The target is a PqqD family protein from unclassified Anderseniella, possibly a single domain of it.

Target sequence: MSQQNIKSDSILIRTSQLPAAELGPDDTVLLDAERGVYYGLEGPARQIWEKLGEETTLDDICNSLIKEYDVERAQCESDTRAFLGELIENGLVKVR

Starting nanobody, numbered sequentially along the chain: QVQLVESGGGLVQAGGSLRLSCAASGRTFSDYAMGWFRQAPGKERDIVAAISRRGGSTYYADSVKGRFTISRDNAKNTVYLQMNSLKPEDTAVYYCNAFPQSKYSLGETISWGQGTQVTVSS

This is the structural model for those sequences.
Amino acid sequence: MSQQNIKSDSILIRTSQLPAAELGPDDTVLLDAERGVYYGLEGPARQIWEKLGEETTLDDICNSLIKEYDVERAQCESDTRAFLGELIENGLVKVR
Amino acid sequence: QVQLVESGGGLVQAGGSLRLSCAASGRTFSDYAMGWFRQAPGKERDIVAAISRRGGSTYYADSVKGRFTISRDNAKNTVYLQMNSLKPEDTAVYYCNAFPQSKYSLGETISWGQGTQVTVSS
């Protein structure tokens, strides 16, 4: 029912570091043998995951993404918030 | 729905070679990065090798570098693992799988196939 209510200045960080396989500039595969999960990340998802390696915010993530991609800020924030919510639900990211 | 079928395993003496194949049905694999994984008895499934969508970039676990080669033939919708200089510690069930690429989601996991057994005798 309720979604994680992530504010633009909420502090976000990965809960653990996962090994990643870099498959060229566009593709990253996340490797979590302990949880039995392997994900393919491309483009914005890859960049979001990299930014989450240190404490960051939704605002900082979106600032970085709009420099790289031709996307409106409102759409970027909406898509990023949804992805961050998914990451939190799966225990990969936490809100401080 | 993607279905994955591994083949080419068998019993081989140390120092020998095998070539594994992974065939997909239901969709083309040309849009997916692909990987080979293995699970030895009593251990968790580990990645062995991965290859980018077009085949231009590869990844290998340290334990297999220089001995194993991943390749793909997108026209045949097939991924291969050439295994040379096999060692008893390479004994495992080998699986292939795909990494659905996602821009703003984790994507969906694809169900594992049955795998193909590789047994390396000393």
């Amino acid at each position: 029912m309720s979604q994680q209510n992530i504010k633009s200045d909420s502090i976000l960080i990965r809960t653990s570091q996962l090994p990643a396989a870099e498959l060229g500039p566009d593709d990253t595969v996340l490797l979590d043998a302990e949880r039995g999960v392997y994900y393919g990340l491309e483009g914005p998802a890859r960049q979001i995951w990299e930014k989450l390696g240190e404490e960051t915010t939704l605002d900082d993530i979106c600032n970085s993404l709009i420099k790289e991609y031709d996307v409106e800020r409102a759409q970027c924030e909406s898509d990023t918030r949804a992805f961050l919510g998914e990451l939190i639900e799966n225990g990969l990211v936490k809100v401080r | 729905q993607v279905q994955l079928v591994e083949s080419g395993g068998g019993l081989v003496q140390a120092g020998g070679s095998l070539r594994l194949s992974c065939a997909a049905s239901g969709r083309t694999f040309s849009d997916y990065a692909m990987g080979w994984f293995r699970q030895a008895p009593g251990k968790e499934r580990d990645i062995v090798a991965a290859i980018s969508r077009r085949g231009g970039s590869t990844y290998y676990a340290d334990s297999v570098k220089g001995r194993f080669t991943i390749s793909r033939d997108n026209a045949k919708n097939t991924v291969y693992l050439q295994m040379n200089s096999l060692k008893p510690e390479d004994t495992a069930v080998y699986y292939c799988n795909a990494f659905p690429q996602s821009k703003y989601s984790l994507g969906e996991t694809i169900s594992w196939g049955q795998g193909t057994q590789v047994t390396v005798s000393s």

All structures and binding effects here are computed rather than measured, and they may be mistaken.

The first candidate makes S105V and I110F in the binder's CDR3, for a large predicted loss. S105 only grazes target L41, F83 and E86, and I110 has no stable contact. The variant cannot be placed reliably on the target, so its contacts offer no explanation.

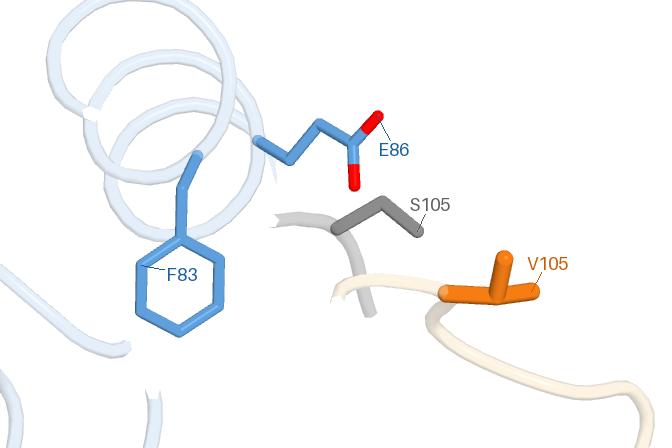
S105V near target F83 and E86, with the old side chain gray, the new one orange and target residues blue. Only one of the repeated predictions is pictured each time, with dashes for its possible hydrogen bonds; the text follows the consensus of the predictions, so the two can differ.

With P100K and Q101M in CDR3, the modelled interaction gets stronger. Position 100 skims target G40 before and after. Methionine gives up the hydrogen bond from Q101 to target D27, but keeps the packing against D27, G40 and E42 and adds V29 and L41. A flexible, nonpolar side chain plausibly suits this partly hydrophobic patch. Both substitutions enter the parent sequence.

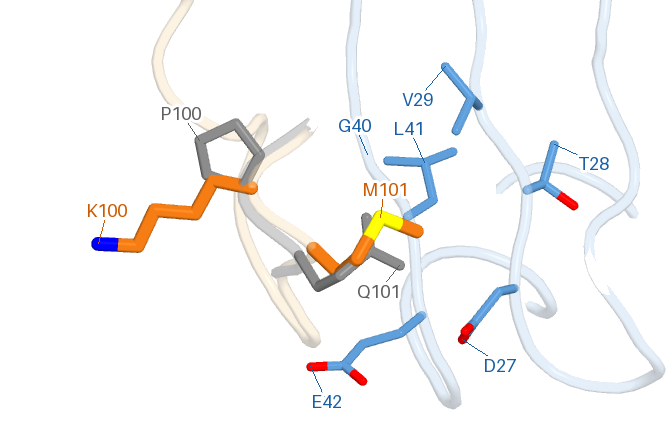
Q101M and P100K with target D27, V29, G40, L41 and E42.

The CDR3 pair L106I and T109E is predicted to be beneficial. L106 lies against target Y39, F83, E86, L87, N90 and L92, whereas isoleucine keeps only E86, and position 109 loosens its contact with target V37. However, binder K100 and E108 gain backbone hydrogen bonds to target Y38. The loop seems to trade side-chain packing for pairing with a target strand. Both substitutions are kept.

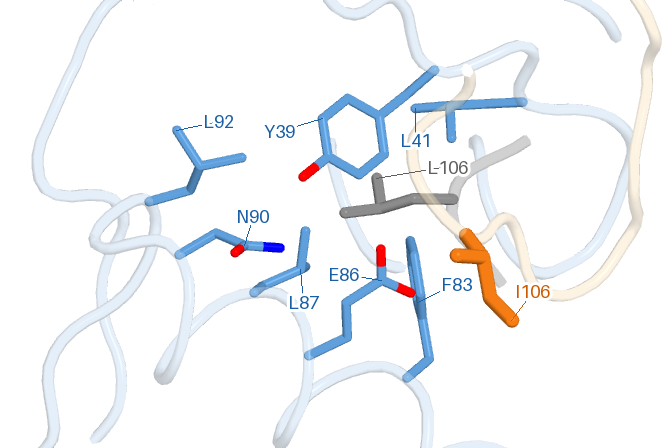
L106I with target Y39, F83, E86 and L87.

Combining S52H in CDR2 with Y104N in CDR3 is strongly disfavored by the calculation. H52 gains a hydrogen bond to target D27, but asparagine loses the tyrosine's packing on target P44, I48 and D79. The backbone bonds from binder K100 and E108 to target Y38 also vanish, which may matter more. The parent sequence stands.

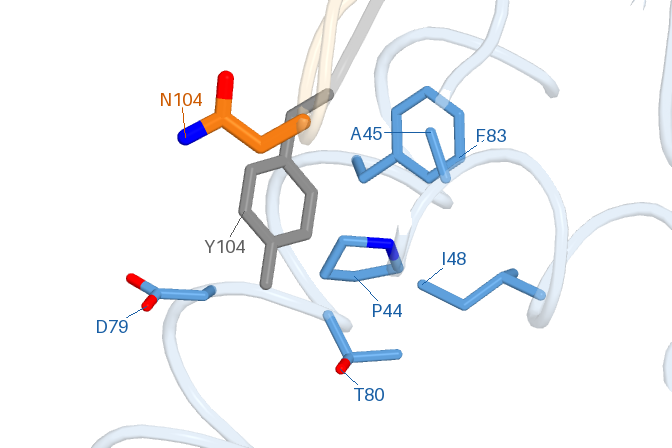
Y104N with target P44, I48, D79 and F83.

A50S in CDR2 and E108N in CDR3 give a large predicted loss. S50 sits closer to target L23, and N108 retains the packing and backbone bond at target Y38. Binder framework residue I47 loses target L31, but the contacts hardly explain so steep a drop.

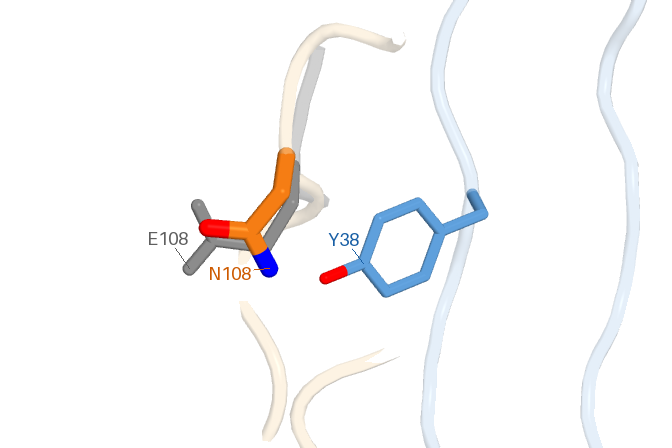
E108N beside target Y38.

The modelled interaction gets weaker with K103R and I110V in CDR3. Arginine reproduces the lysine's contacts with target E42, P44 and A45. I110 now has a backbone bond to target G36 and rests on G36, V37 and Y38, and valine holds none of this. Binder F37 and I47 also leave target L31, suggesting that the shorter side chain unsettles this edge of the interface.

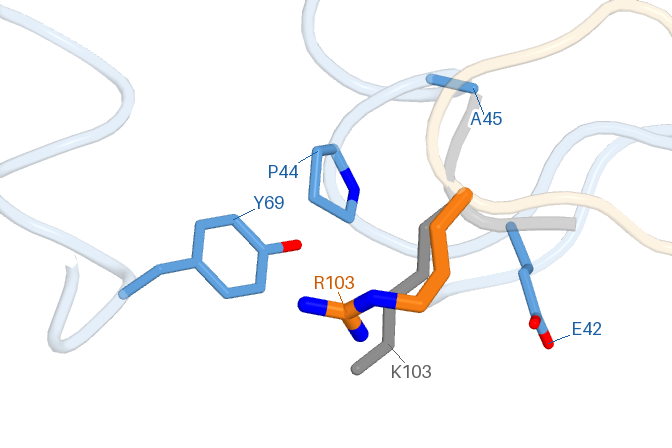
K103R with target E42, P44 and A45.

Next come R53N in CDR2 with F99Y and M101I in CDR3, a strongly deleterious set by prediction. No trustworthy complex emerges. Asparagine cannot form the salt bridges that R53 makes with target D27 and E42, tyrosine adds a hydroxyl where F99 meets target V29 and Y38, and isoleucine is shorter and more branched than M101. Any of these could be responsible.

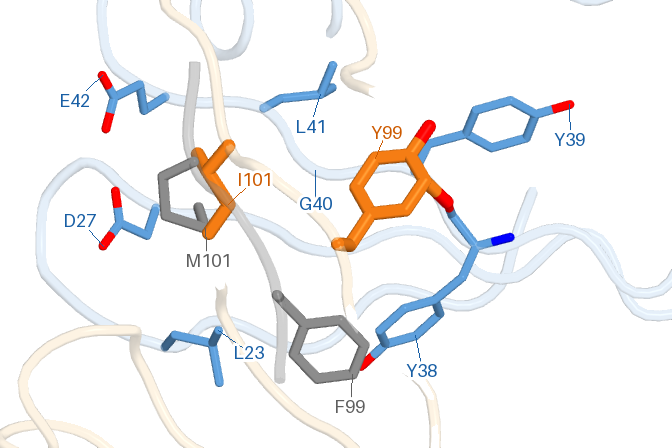
M101I and F99Y with target D27, Y38, G40 and E42.

S57L and Y59L, both in CDR2, make the modelled interaction much weaker. Position 57 still touches target L23 and position 59 still touches target A21. With the same partners on both sides, the cause is unclear.

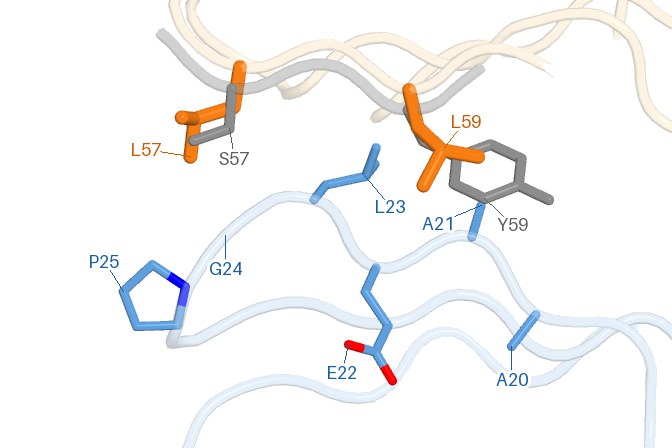
Y59L and S57L with target A21 and L23.

Y104L with S105F in CDR3 is predicted to be neutral. Phenylalanine turns the serine's glancing contacts into hydrophobic packing against target Y39, L41, F83, L87 and L92. Meanwhile, position 104 leaves target P44, I48 and D79, and binder K103 loses its backbone bond to target A45. These effects may cancel, and the parent sequence is unchanged.

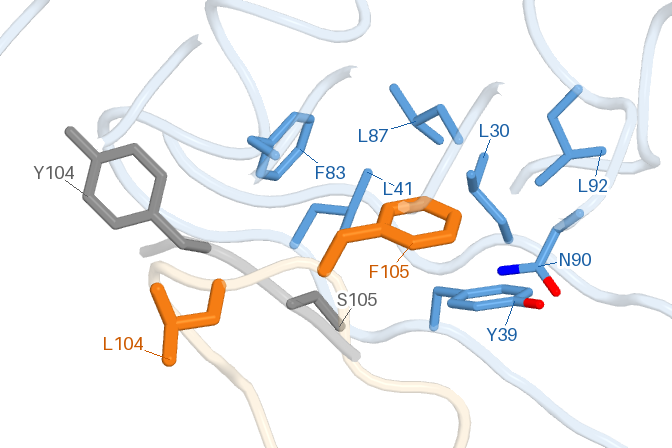
S105F and Y104L with target Y39, L41, F83 and L87.

A candidate carrying I51F in CDR2 with S105W and I110T in CDR3 shows a large predicted loss. F51 stays marginal to target L23, and T110 keeps the isoleucine's contacts while adding a hydrogen bond to target G36. Tryptophan reaches deep into the hydrophobic patch, as far as target L30 and W49. Binder I47 shifts off target L31 and Y104 off target P44 and I48, so the bulky ring may be displacing the nanobody.

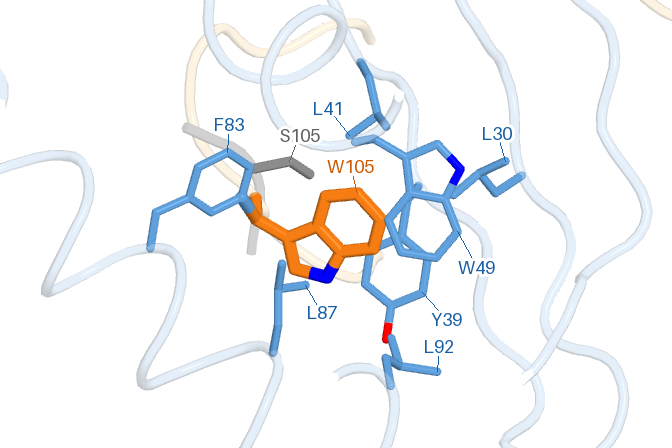
S105W with target L30, Y39, W49 and F83.

The calculation strongly disfavors F99W with M101I in CDR3, and finds no dependable binding arrangement. Tryptophan may be too large for the place F99 occupies against target V29 and Y38. M101I has now appeared in two such candidates, though never alone.

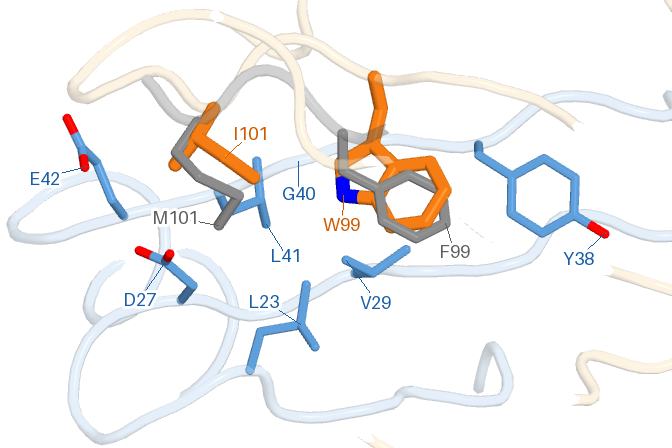
M101I and F99W with target V29, Y38, G40 and E42.

Three CDR3 substitutions, M101R, S105R and I106H, bring a large predicted loss, again without a credible complex. Histidine replaces an isoleucine resting on target E86, while the arginines introduce charge near target V29, L41 and F83. Burying charge against such nonpolar residues is probably costly.

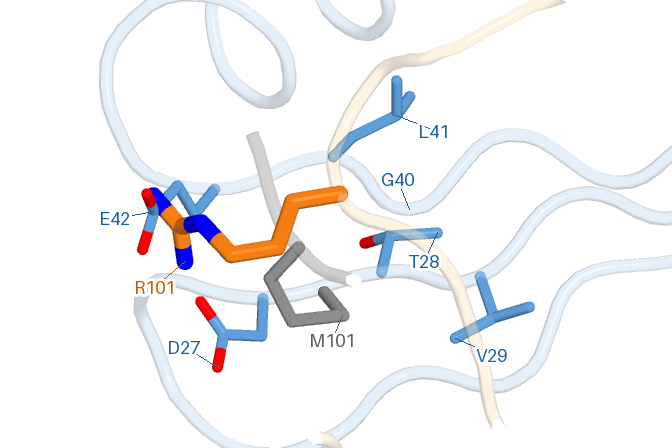
M101R laid onto the parent's pose, with target D27, V29, L41 and E42.

With A33V in CDR1 and G107S in CDR3, the modelled interaction weakens sharply. Valine adds packing against target L23 and V29. Serine loses the backbone bond from G107 to target E86 and only brushes target Y38, Y39 and G40. Crowding at 33 or an altered loop shape could account for the result.

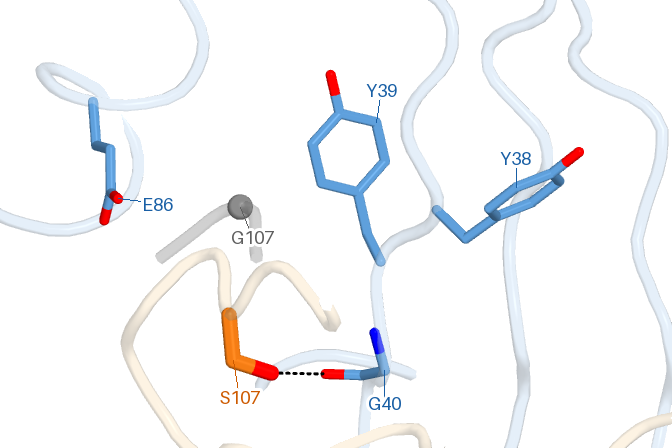
G107S with target Y38, Y39, G40 and E86.

K100P, M101P and I110F in CDR3 are predicted to be strongly deleterious, and the binding position becomes uncertain. Proline has no backbone NH and restricts the chain, which may disturb K100's bond to target Y38, and it cannot match the reach of M101. Phenylalanine, for its part, may not fit where I110 meets target G36, V37 and Y38.

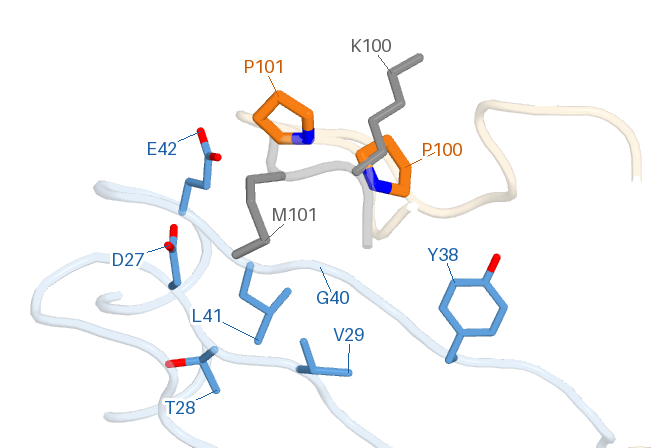
M101P and K100P with target V29, Y38, G40 and E42.

F99L and G107H in CDR3 produce a predicted loss. Leucine preserves the contacts with target V29 and Y38. Histidine loses the glycine's bond to target E86, although binder I106 picks one up. Binder E108 separates from target Y38, again linking poorer strand pairing with a poorer prediction.

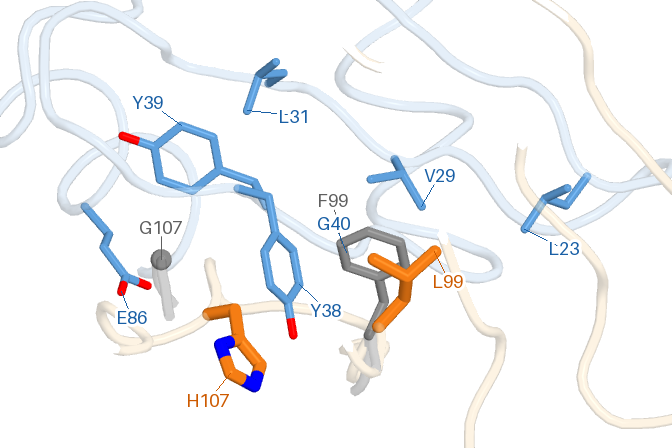
F99L and G107H with target V29, Y38 and E86.

The CDR3 set Y104S, S105V and G107P is favored by the calculation. Serine gives up the tyrosine's packing, and binder K103 leaves target P44 and A45. In exchange, V105 nestles against target Y39, F83, E86, L87 and N90 and makes a backbone bond to E86. P107 drops the glycine's bond to that residue but lies against target V37 and Y39, perhaps also stiffening the loop. Valine at 105 appeared in the first candidate too, so its effect seems to depend on the other substitutions. All three join the parent sequence.

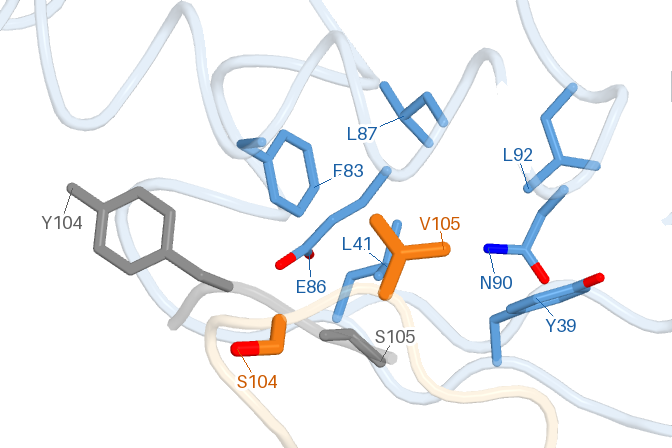
S105V and Y104S with target Y39, F83, E86, L87 and N90.

A large predicted loss follows F99H and S102R in CDR3, with no reliable placement on the target. Histidine puts a polar ring where F99 meets target V29 and Y38. S102 pairs its backbone with target G40 and E42, and a long arginine might disrupt that close approach.

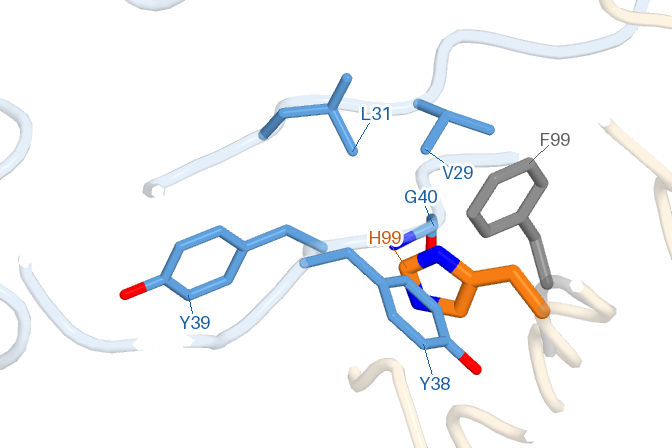
F99H laid onto the parent's pose, with target V29, L31 and Y38.

S57Q in CDR2 with M101R in CDR3 leaves the modelled interaction far weaker. Q57 keeps target L23 and adds G24. R101 forms a salt bridge with target D27 but gives up the methionine's packing on V29, G40 and L41, while binder R53 loses its bridges to target D27 and E42. The two arginines appear to compete for one acidic patch.

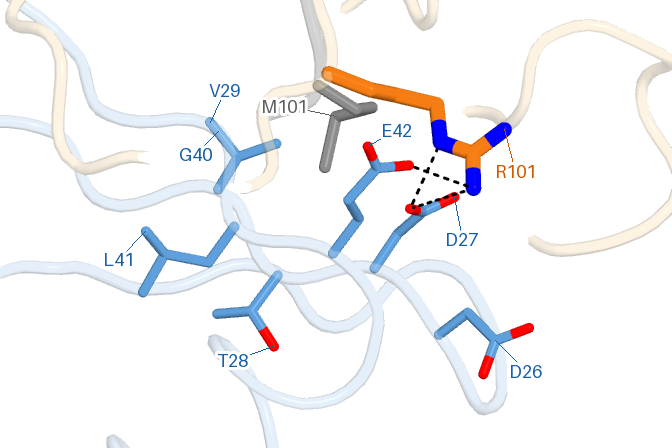
M101R with target D27, V29, G40, L41 and E42.

The best design is therefore the parent sequence carrying P100K, Q101M, Y104S, S105V, L106I, G107P and T109E. It shows a large predicted gain over the start, with a confidently modelled interface.

Final sequence: QVQLVESGGGLVQAGGSLRLSCAASGRTFSDYAMGWFRQAPGKERDIVAAISRRGGSTYYADSVKGRFTISRDNAKNTVYLQMNSLKPEDTAVYYCNAFKMSKSVIPEEISWGQGTQVTVSS

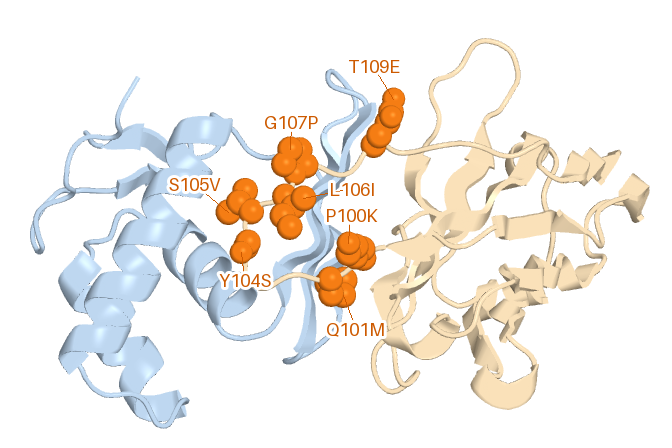
The final complex, with the target pale blue, the binder pale orange and the changed side chains as orange spheres.

The predictions favor a CDR3 that follows the target strand from G36 to E42, making backbone bonds through binder positions 98, 100, 102, 108 and 110. Around that pairing they favor phenylalanine at 99 against target V29 and Y38, a flexible nonpolar methionine at 101, and isoleucine at 110. The hydrophobic patch at target Y39, F83 and L87 suits a compact valine at 105, accompanied by serine at 104 and proline at 107. Outside CDR3, binder R53 supplies positive charge to target D27 and E42, S57 and Y59 cover target L23 and A21, and framework F37 and I47 cover target L31.

The calculation disfavors candidates with arginine, isoleucine or proline at 101, larger or more polar rings at 99, tryptophan or arginine at 105, or phenylalanine at 110. Because these substitutions always came with others, each warning is an inference. Extra contacts alone do not ensure a predicted gain, especially when they cost the pairing with target Y38 or the salt bridges of binder R53.